Interviewer: What surface of the target does this binder cover?

Designer: A mostly helical patch on a bacterial GNAT family N-acetyltransferase, where nonpolar side chains lie among charged ones. All structures and binding outcomes here are predicted from models of the complex, not measured.

Interviewer: The target sequence is: MIRIKAVDAQNIFDVCKLTTNQNGVGTTMEEYLCCNAISIAEAKYYPEMHPNAIYNNNVPIGFFMYQRAEGQADTAAICRFMIDYRFQHKGLGKKAFAYVLRGLKIQGVKKVIIMINDANKIAKKLCLSFGFQFTGKIENGEYYYELEL

The starting minibinder, 85 residues long, is: NSGEAHLKMLILAPAEAFRDVILDKAQKIAAKPGEATREELEKTLENFNFAINFAKNAIKKVPKAKKVREQLKAIRKIVQKVYAQ

Predicted structure:
């Protein structure tokens, strides 16, 4: 069963150990210095950023972060979403993404934006399968997609 | 430059957060060593090793991470002593 929980002192190590590739350490510091740790640090300085752990059957499997202005703005932007390599290719990414969207809808979000690098065909296929539509906006190599909830 | 300084802060902040979180855990273990299970001690040592490695990799970009790494290594010895008993 998929569950979502805010990152806290109890799960920060479990979240920061998650990685999208088996080696976990990449060719650049930002890319492979534990991308989730950087995202969580970013959230410390930007209160509109909301880092969350994703669990399946009480096992941490992934992480996502969304941006939503204080005061319960109608729009949220999903700026990070990852599933650890050990749990990929099992349909868990699609299940988790459905729970993320449902959770945002319950919180009162009306529209979700996701920015996708053109090279990330897996993320593009995933968001299109949920009915996201390209907005026509491209900025810094990121294609902006949106979904009304 | 503010972009490079911001990145260095984003690298140092997680290293310090790991230290602070795991120091709290280590203090609780040291206060009541008989209450910690073998599994809890192993998990804590694994978390120390992760945090130390993070700080090690950060040093080239953020030299202040060297102090964080040394603090983590010193605190880890406390938990290692409990685990050895």
């Amino acid at each position: 069963m998929i569950r979502i929980k805010a990152v806290d002192a109890q799960n920060i190590f479990d979240v920061c150990k998650l990685t999208t590739n088996q080696n976990g350490v990449g060719t650049t510091m930002e890319e492979y210095l534990c991308c989730n740790a950087i995202s969580i640090a970013e959230a410390k300085y930007y209160p509109e950023m909301h880092p969350n752990a994703i669990y399946n059957n009480n096992v941490p499997i992934g992480f996502f972060m969304y941006q939503r202005a204080e005061g319960q703005a109608d729009t949220a932007a999903i700026c990070r979403f990852m599933i650890d390599y050990r749990f990929q290719h099992k349909g868990l990414g699609k299940k988790a993404f459905a729970y993320v969207l449902r959770g945002l809808k319950i919180q009162g979000v009306k529209k979700v934006i996701i920015m996708i690098n053109d090279a990330n065909k897996i993320a593009k296929k995933l968001c299109l399968s949920f009915g996201f539509q390209f907005t026509g906006k491209i900025e810094n190599g990121e294609y902006y997609y949106e979904l009304e909830l | 430059n503010s972009g490079e300084a911001h990145l260095k802060m984003l690298i140092l902040a997680p290293a310090e957060a790991f230290r602070d979180v795991i120091l709290d855990k280590a203090q609780k273990i040291a206060a009541k060593p008989g209450e910690a299970t073998r599994e809890e001690l192993e998990k804590t040592l694994e978390n120390f090793n992760f945090a130390i490695n993070f700080a090690k990799n950060a040093i080239k970009k953020v030299p202040k991470a060297k102090k964080v790494r040394e603090q983590l290594k010193a605190i880890r010895k406390i938990v290692q002593k409990v685990y050895a008993q």

Each step mutates the best design so far, the reference. What does asparagine 47 to tryptophan do to binding?

Designer: Predicted binding becomes far weaker. On the binder's second helix, Asn47 rests against target Phe13 and hydrogen-bonds to target Lys17. With tryptophan, the binder cannot be placed reliably, which suggests the large ring does not fit.

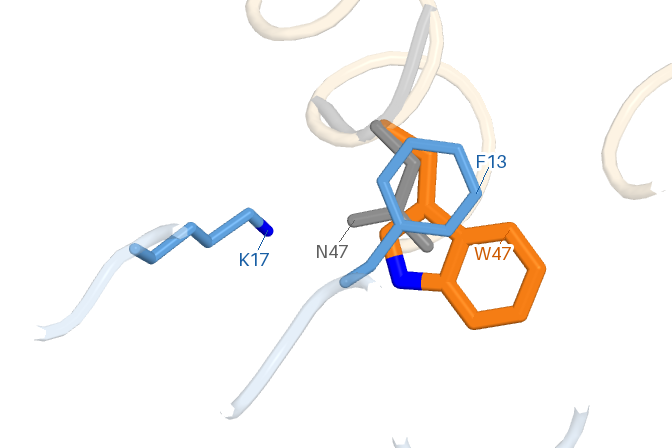
Asparagine 47 to tryptophan, overlaid on the earlier pose, with the old side chain gray, the new one orange, and target Phe13 and Lys17 blue. Only one of the repeated predictions is pictured each time, with dashes for its possible hydrogen bonds; the text goes by what most predictions agree on, which may be fewer bonds.

Interviewer: Should I expect valine 21 to isoleucine to boost binding?

Designer: No, expect about the same. Val21, on the binder's first helix, touches target Ala9 and Phe13. Isoleucine also reaches target Ile12, without evident benefit, so valine stays.

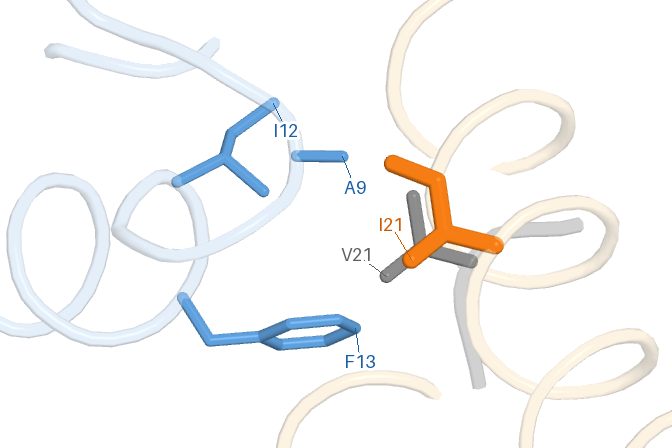
Valine 21 to isoleucine, with target Ala9, Ile12 and Phe13.

Interviewer: Does phenylalanine 54 to methionine improve recognition of the target?

Designer: No, predicted recognition worsens sharply. Phe54, on the binder's second helix, lies against target Leu33 and Ala37. Methionine leaves the binding arrangement uncertain, perhaps because a flexible chain cannot replace a rigid ring.

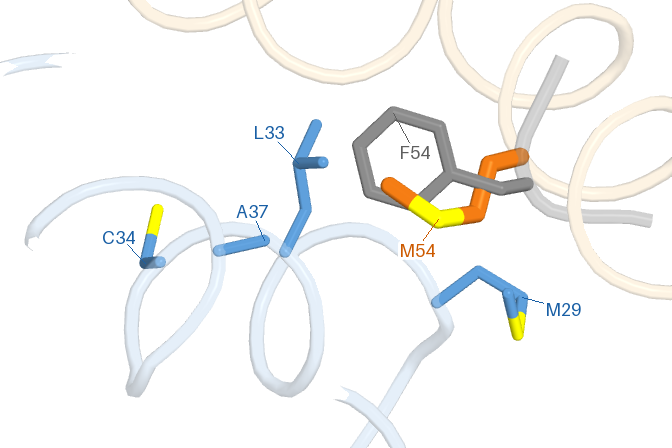
Phenylalanine 54 to methionine, with target Met29, Leu33, Cys34 and Ala37.

Interviewer: Is the alanine 17 to isoleucine variant a stronger binder than the reference?

Designer: Yes, it is predicted to be far stronger, and it becomes the reference. Ala17, on the binder's first helix, has no stable contact with the target, whereas isoleucine reaches target Ala41 and Lys44. It probably fills an empty space with nonpolar surface, outweighing binder Leu10's lost contact with target Ala41.

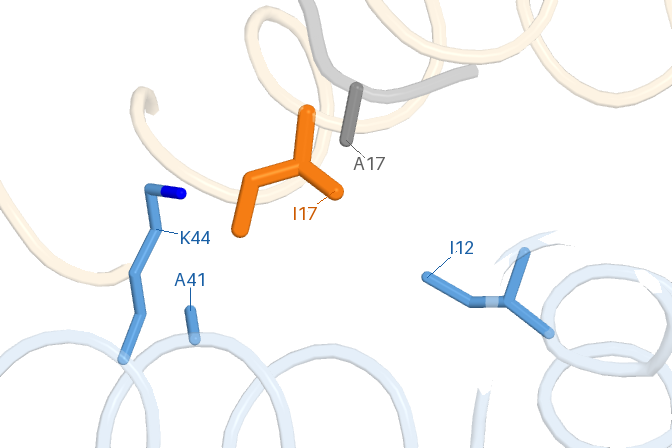
Alanine 17 to isoleucine, with target Ile12, Ala41 and Lys44.

Interviewer: How would you rate isoleucine 11 to glycine for affinity?

Designer: Negative, by prediction. In the reference, Ile11 on the binder's first helix meets target Leu33, while glycine only grazes target Ile38. Binder Leu10 picks up that same Ile38, but glycine removes a side chain and may loosen the helix.

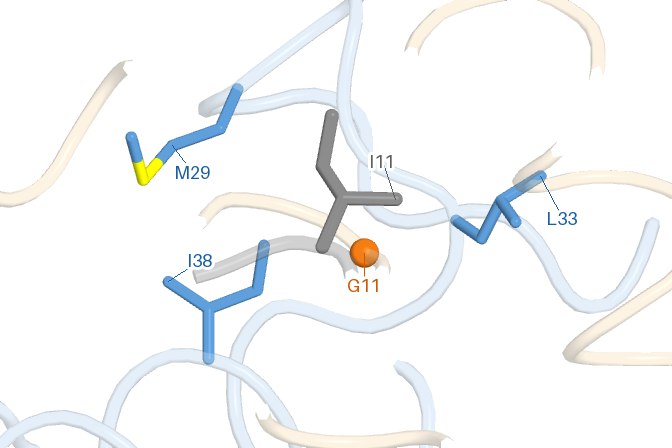
Isoleucine 11 to glycine, with target Met29, Leu33 and Ile38.

Interviewer: What consequence does glutamate 46 to tryptophan have?

Designer: Modelled binding becomes much weaker. Glu46, on the binder's second helix, forms a salt bridge with target Lys17, which tryptophan merely brushes. Losing the charge pair is the likely cost, even though binder Leu10 gains contact with target Ile38.

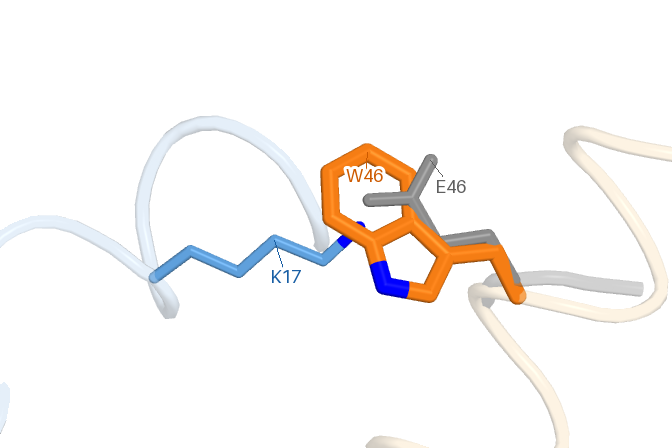
Glutamate 46 to tryptophan, with target Lys17.

Interviewer: Should I expect a boost from valine 21 to serine?

Designer: No, expect a steep decline. The binder's valine sits against target Ala9 and Phe13, while serine hardly reaches them or neighbouring Ile12. A small polar group seems poorly suited to covering this greasy patch.

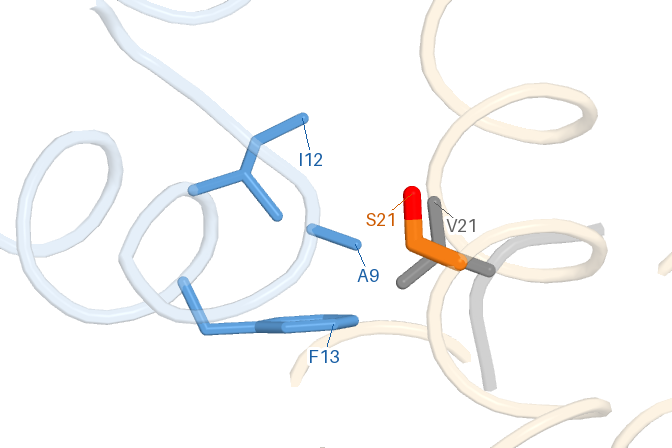
Valine 21 to serine, with target Ala9, Ile12 and Phe13.

Interviewer: Does phenylalanine 50 to isoleucine confer better recognition?

Designer: No, computed recognition is far worse. Phe50, on the binder's second helix, spans target Phe13, Cys16 and Lys17. Isoleucine loses Cys16, and binder Asn47 loses its hydrogen bond to Lys17, so the ring may also support its neighbour. A new hydrogen bond from binder His6 to target Tyr46 does not compensate.

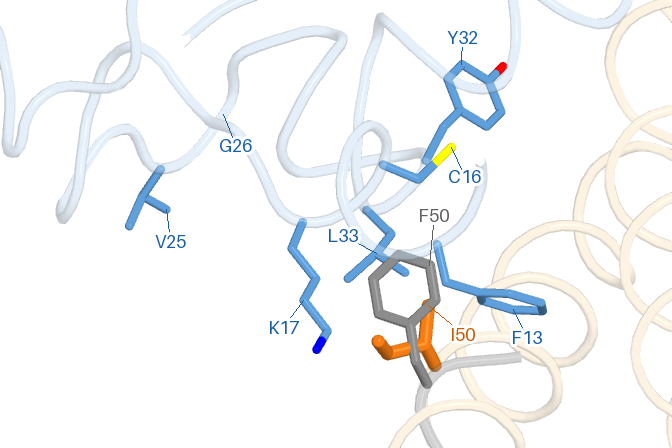
Phenylalanine 50 to isoleucine, with target residues including Phe13, Cys16 and Lys17.

Interviewer: Does histidine 6 to tryptophan make a stronger binder than the reference?

Designer: No, a weaker one is predicted. Either ring, near the start of the binder's first helix, leans on target Tyr46, so the contacts do not explain the drop.

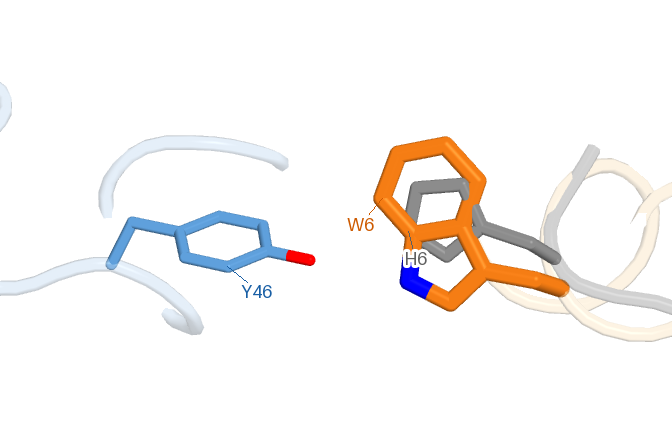
Histidine 6 to tryptophan, with target Tyr46.

Interviewer: Is asparagine 47 to glutamine positive, negative or null for affinity?

Designer: Strongly negative, as modelled. Glutamine keeps the contact with target Phe13 but not the hydrogen bond to target Lys17, and binder Lys43 loses its salt bridge to target Asp14. Binder Leu10 gains target Ile38, yet the extra carbon apparently puts the amide out of position.

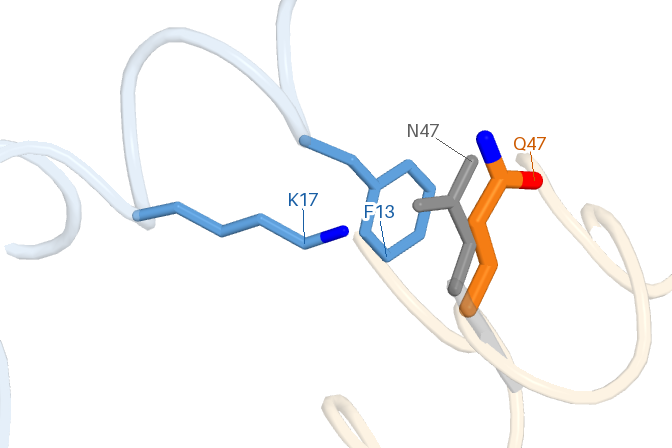
Asparagine 47 to glutamine, with target Phe13 and Lys17.

Interviewer: What happens to binding with asparagine 47 to lysine?

Designer: It is predicted to weaken greatly. Lysine still touches target Phe13, and binder Leu10 regains target Ala41, but the hydrogen bond goes, as do the salt bridges from binder Lys43 and Glu46 to target Asp14 and Lys17. Repulsion from Lys17 may contribute, though neutral replacements also fare badly, pointing to a need for asparagine's size and geometry.

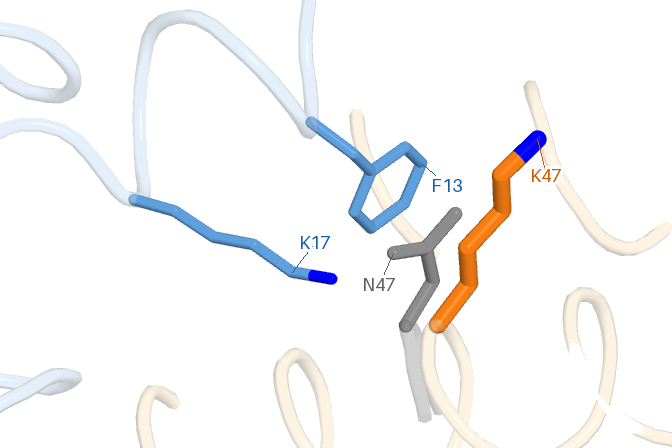
Asparagine 47 to lysine, with target Phe13 and Lys17.

Interviewer: Is isoleucine 11 to leucine likely to boost binding?

Designer: No, expect a decline. The side chain moves from target Leu33 to Met29, while binder Leu10 trades target Glu42 for Ile38. Both isomers are hydrophobic, so isoleucine's shape probably matters.

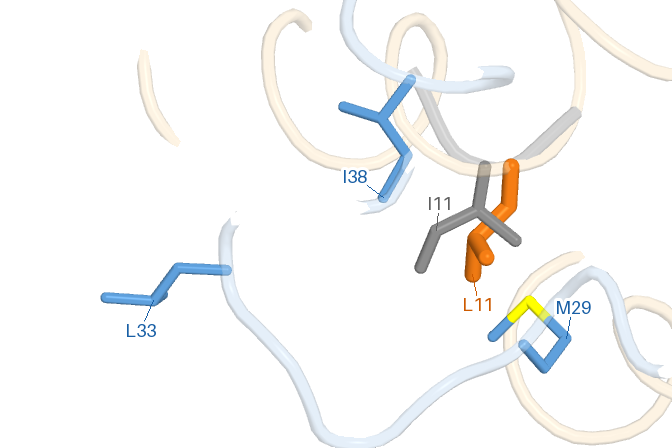
Isoleucine 11 to leucine, with target Met29, Leu33 and Ile38.

Interviewer: Does recognition improve with phenylalanine 50 to valine?

Designer: No, it worsens greatly in the prediction. Valine keeps target Lys17 but gives up target Phe13 and Cys16. Like isoleucine here, it seems to lack the ring's reach.

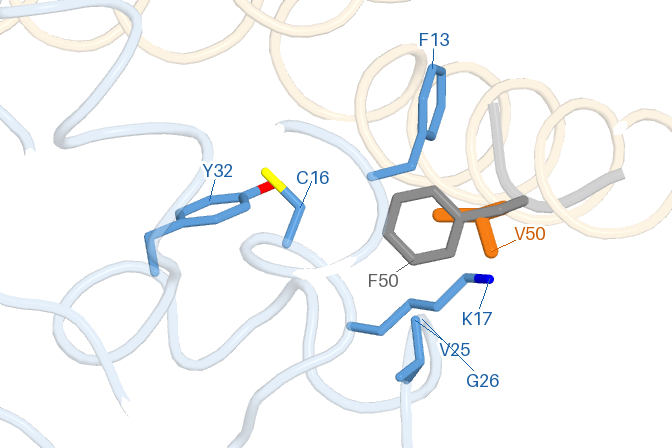
Phenylalanine 50 to valine, with target residues including Phe13, Cys16 and Lys17.

Interviewer: Is the phenylalanine 54 to tyrosine variant stronger than the reference?

Designer: Yes, it is computed to be stronger, and the mutation is carried forward. In the reference, binder Phe54 rests on target Ala37, while tyrosine only skims target Ala37 and Ile38, so contacts do not account for the gain. Possibly the hydroxyl suits a partly exposed site while preserving the ring that methionine lacks.

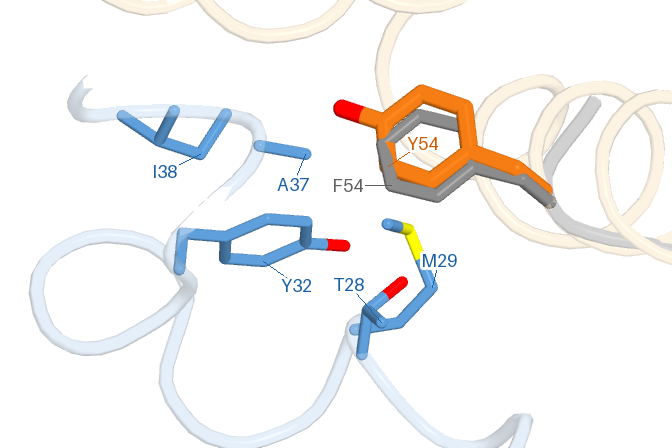
Phenylalanine 54 to tyrosine, with target Thr28, Met29, Tyr32, Ala37 and Ile38.

Interviewer: Rate leucine 10 to tyrosine for affinity.

Designer: Negative, according to the prediction. Leu10, on the binder's first helix, now contacts target Ala41, Glu42 and Tyr45. Tyrosine exchanges Tyr45 for target Ile38, and binder His6 and Met9 come away from target Tyr46 and Tyr45. The larger ring may lift that end of the helix.

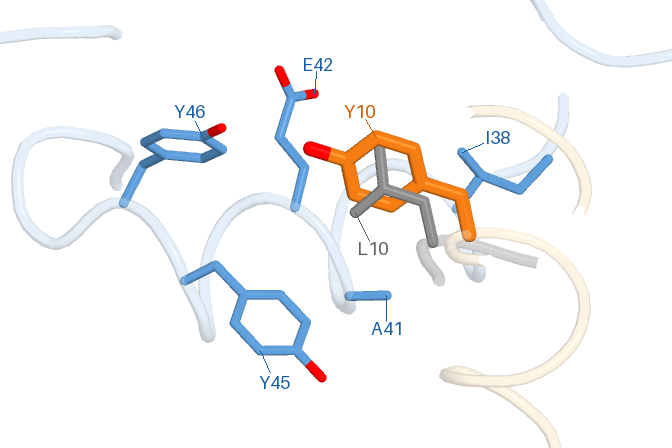
Leucine 10 to tyrosine, with target Ile38, Ala41, Glu42, Tyr45 and Tyr46.

Interviewer: How does phenylalanine 18 to tryptophan affect binding?

Designer: Predicted binding becomes far weaker. Phe18, on the binder's first helix, nestles among target Ile12, Phe13 and Cys16. Tryptophan keeps these and adds target Ala37, so no lost contact explains it, though crowding could.

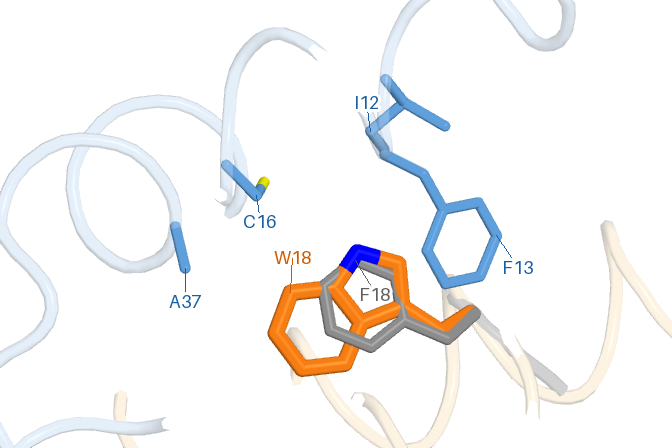
Phenylalanine 18 to tryptophan, with target Ile12, Phe13, Cys16 and Ala37.

Interviewer: Should I expect proline 14 to alanine to boost binding?

Designer: Yes, a boost is predicted, and this becomes the reference. Pro14, within the binder's first helix, touches target Ala37, Ile38 and Ala41, and alanine keeps only Ala37. However, binder Leu10 and Ile11 gain target Ile38, and binder Ala13 gains target Tyr45. Proline interrupts helical hydrogen bonding, so replacing it may let the helix settle against the target.

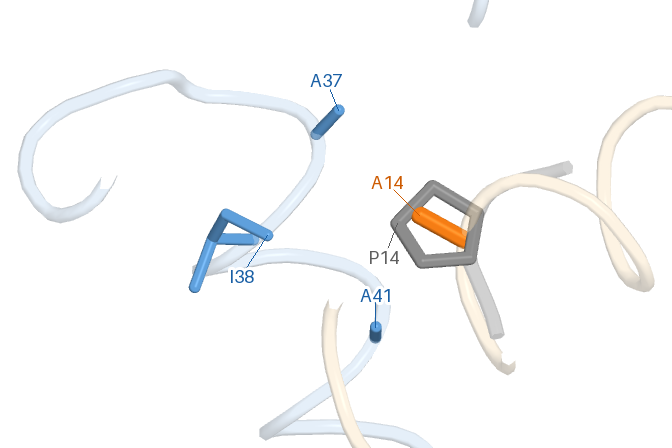
Proline 14 to alanine, with target Ala37, Ile38 and Ala41.

Interviewer: Which design is best overall?

Designer: The one combining alanine 17 to isoleucine, phenylalanine 54 to tyrosine and proline 14 to alanine. It is predicted to bind far better than the start, with a confidently modelled interface.

Its sequence is: NSGEAHLKMLILAAAEIFRDVILDKAQKIAAKPGEATREELEKTLENFNFAINYAKNAIKKVPKAKKVREQLKAIRKIVQKVYAQ

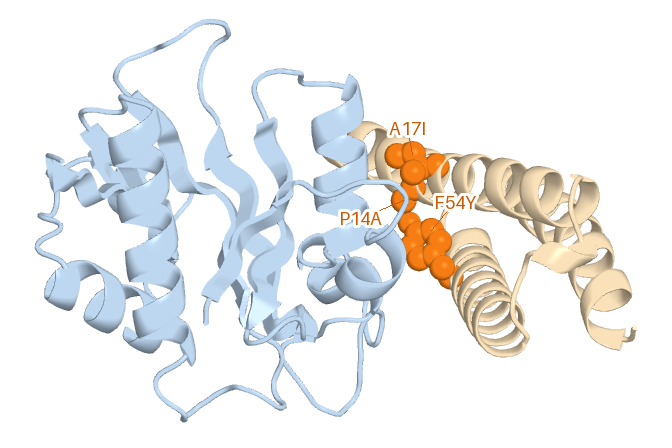
The final complex, with the target pale blue, the binder pale orange and the mutated side chains as orange spheres.

Interviewer: What does this target want from a binder?

Designer: The predictions favor hydrophobic cover around target Phe13, with phenylalanine at binder positions 18 and 50 and valine or isoleucine at 21. Beside that, they favor binder Asn47 and Glu46 pairing with target Lys17, with binder Lys43 bridging to target Asp14. Along the target's stretch from Ala37 to Tyr46, they prefer binder His6, Leu10, Ile11, helix-friendly Ala14 and especially Ile17, plus a ring at 54, where tyrosine does best.

They disfavor shrinking binder Phe50, stripping or reshaping Ile11, putting serine at 21 and disturbing the polar pairs. Extra bulk is favored at 17, where alanine falls short of the target, but larger rings at binder positions 6, 10, 18, 46 and 47 all lower predicted binding.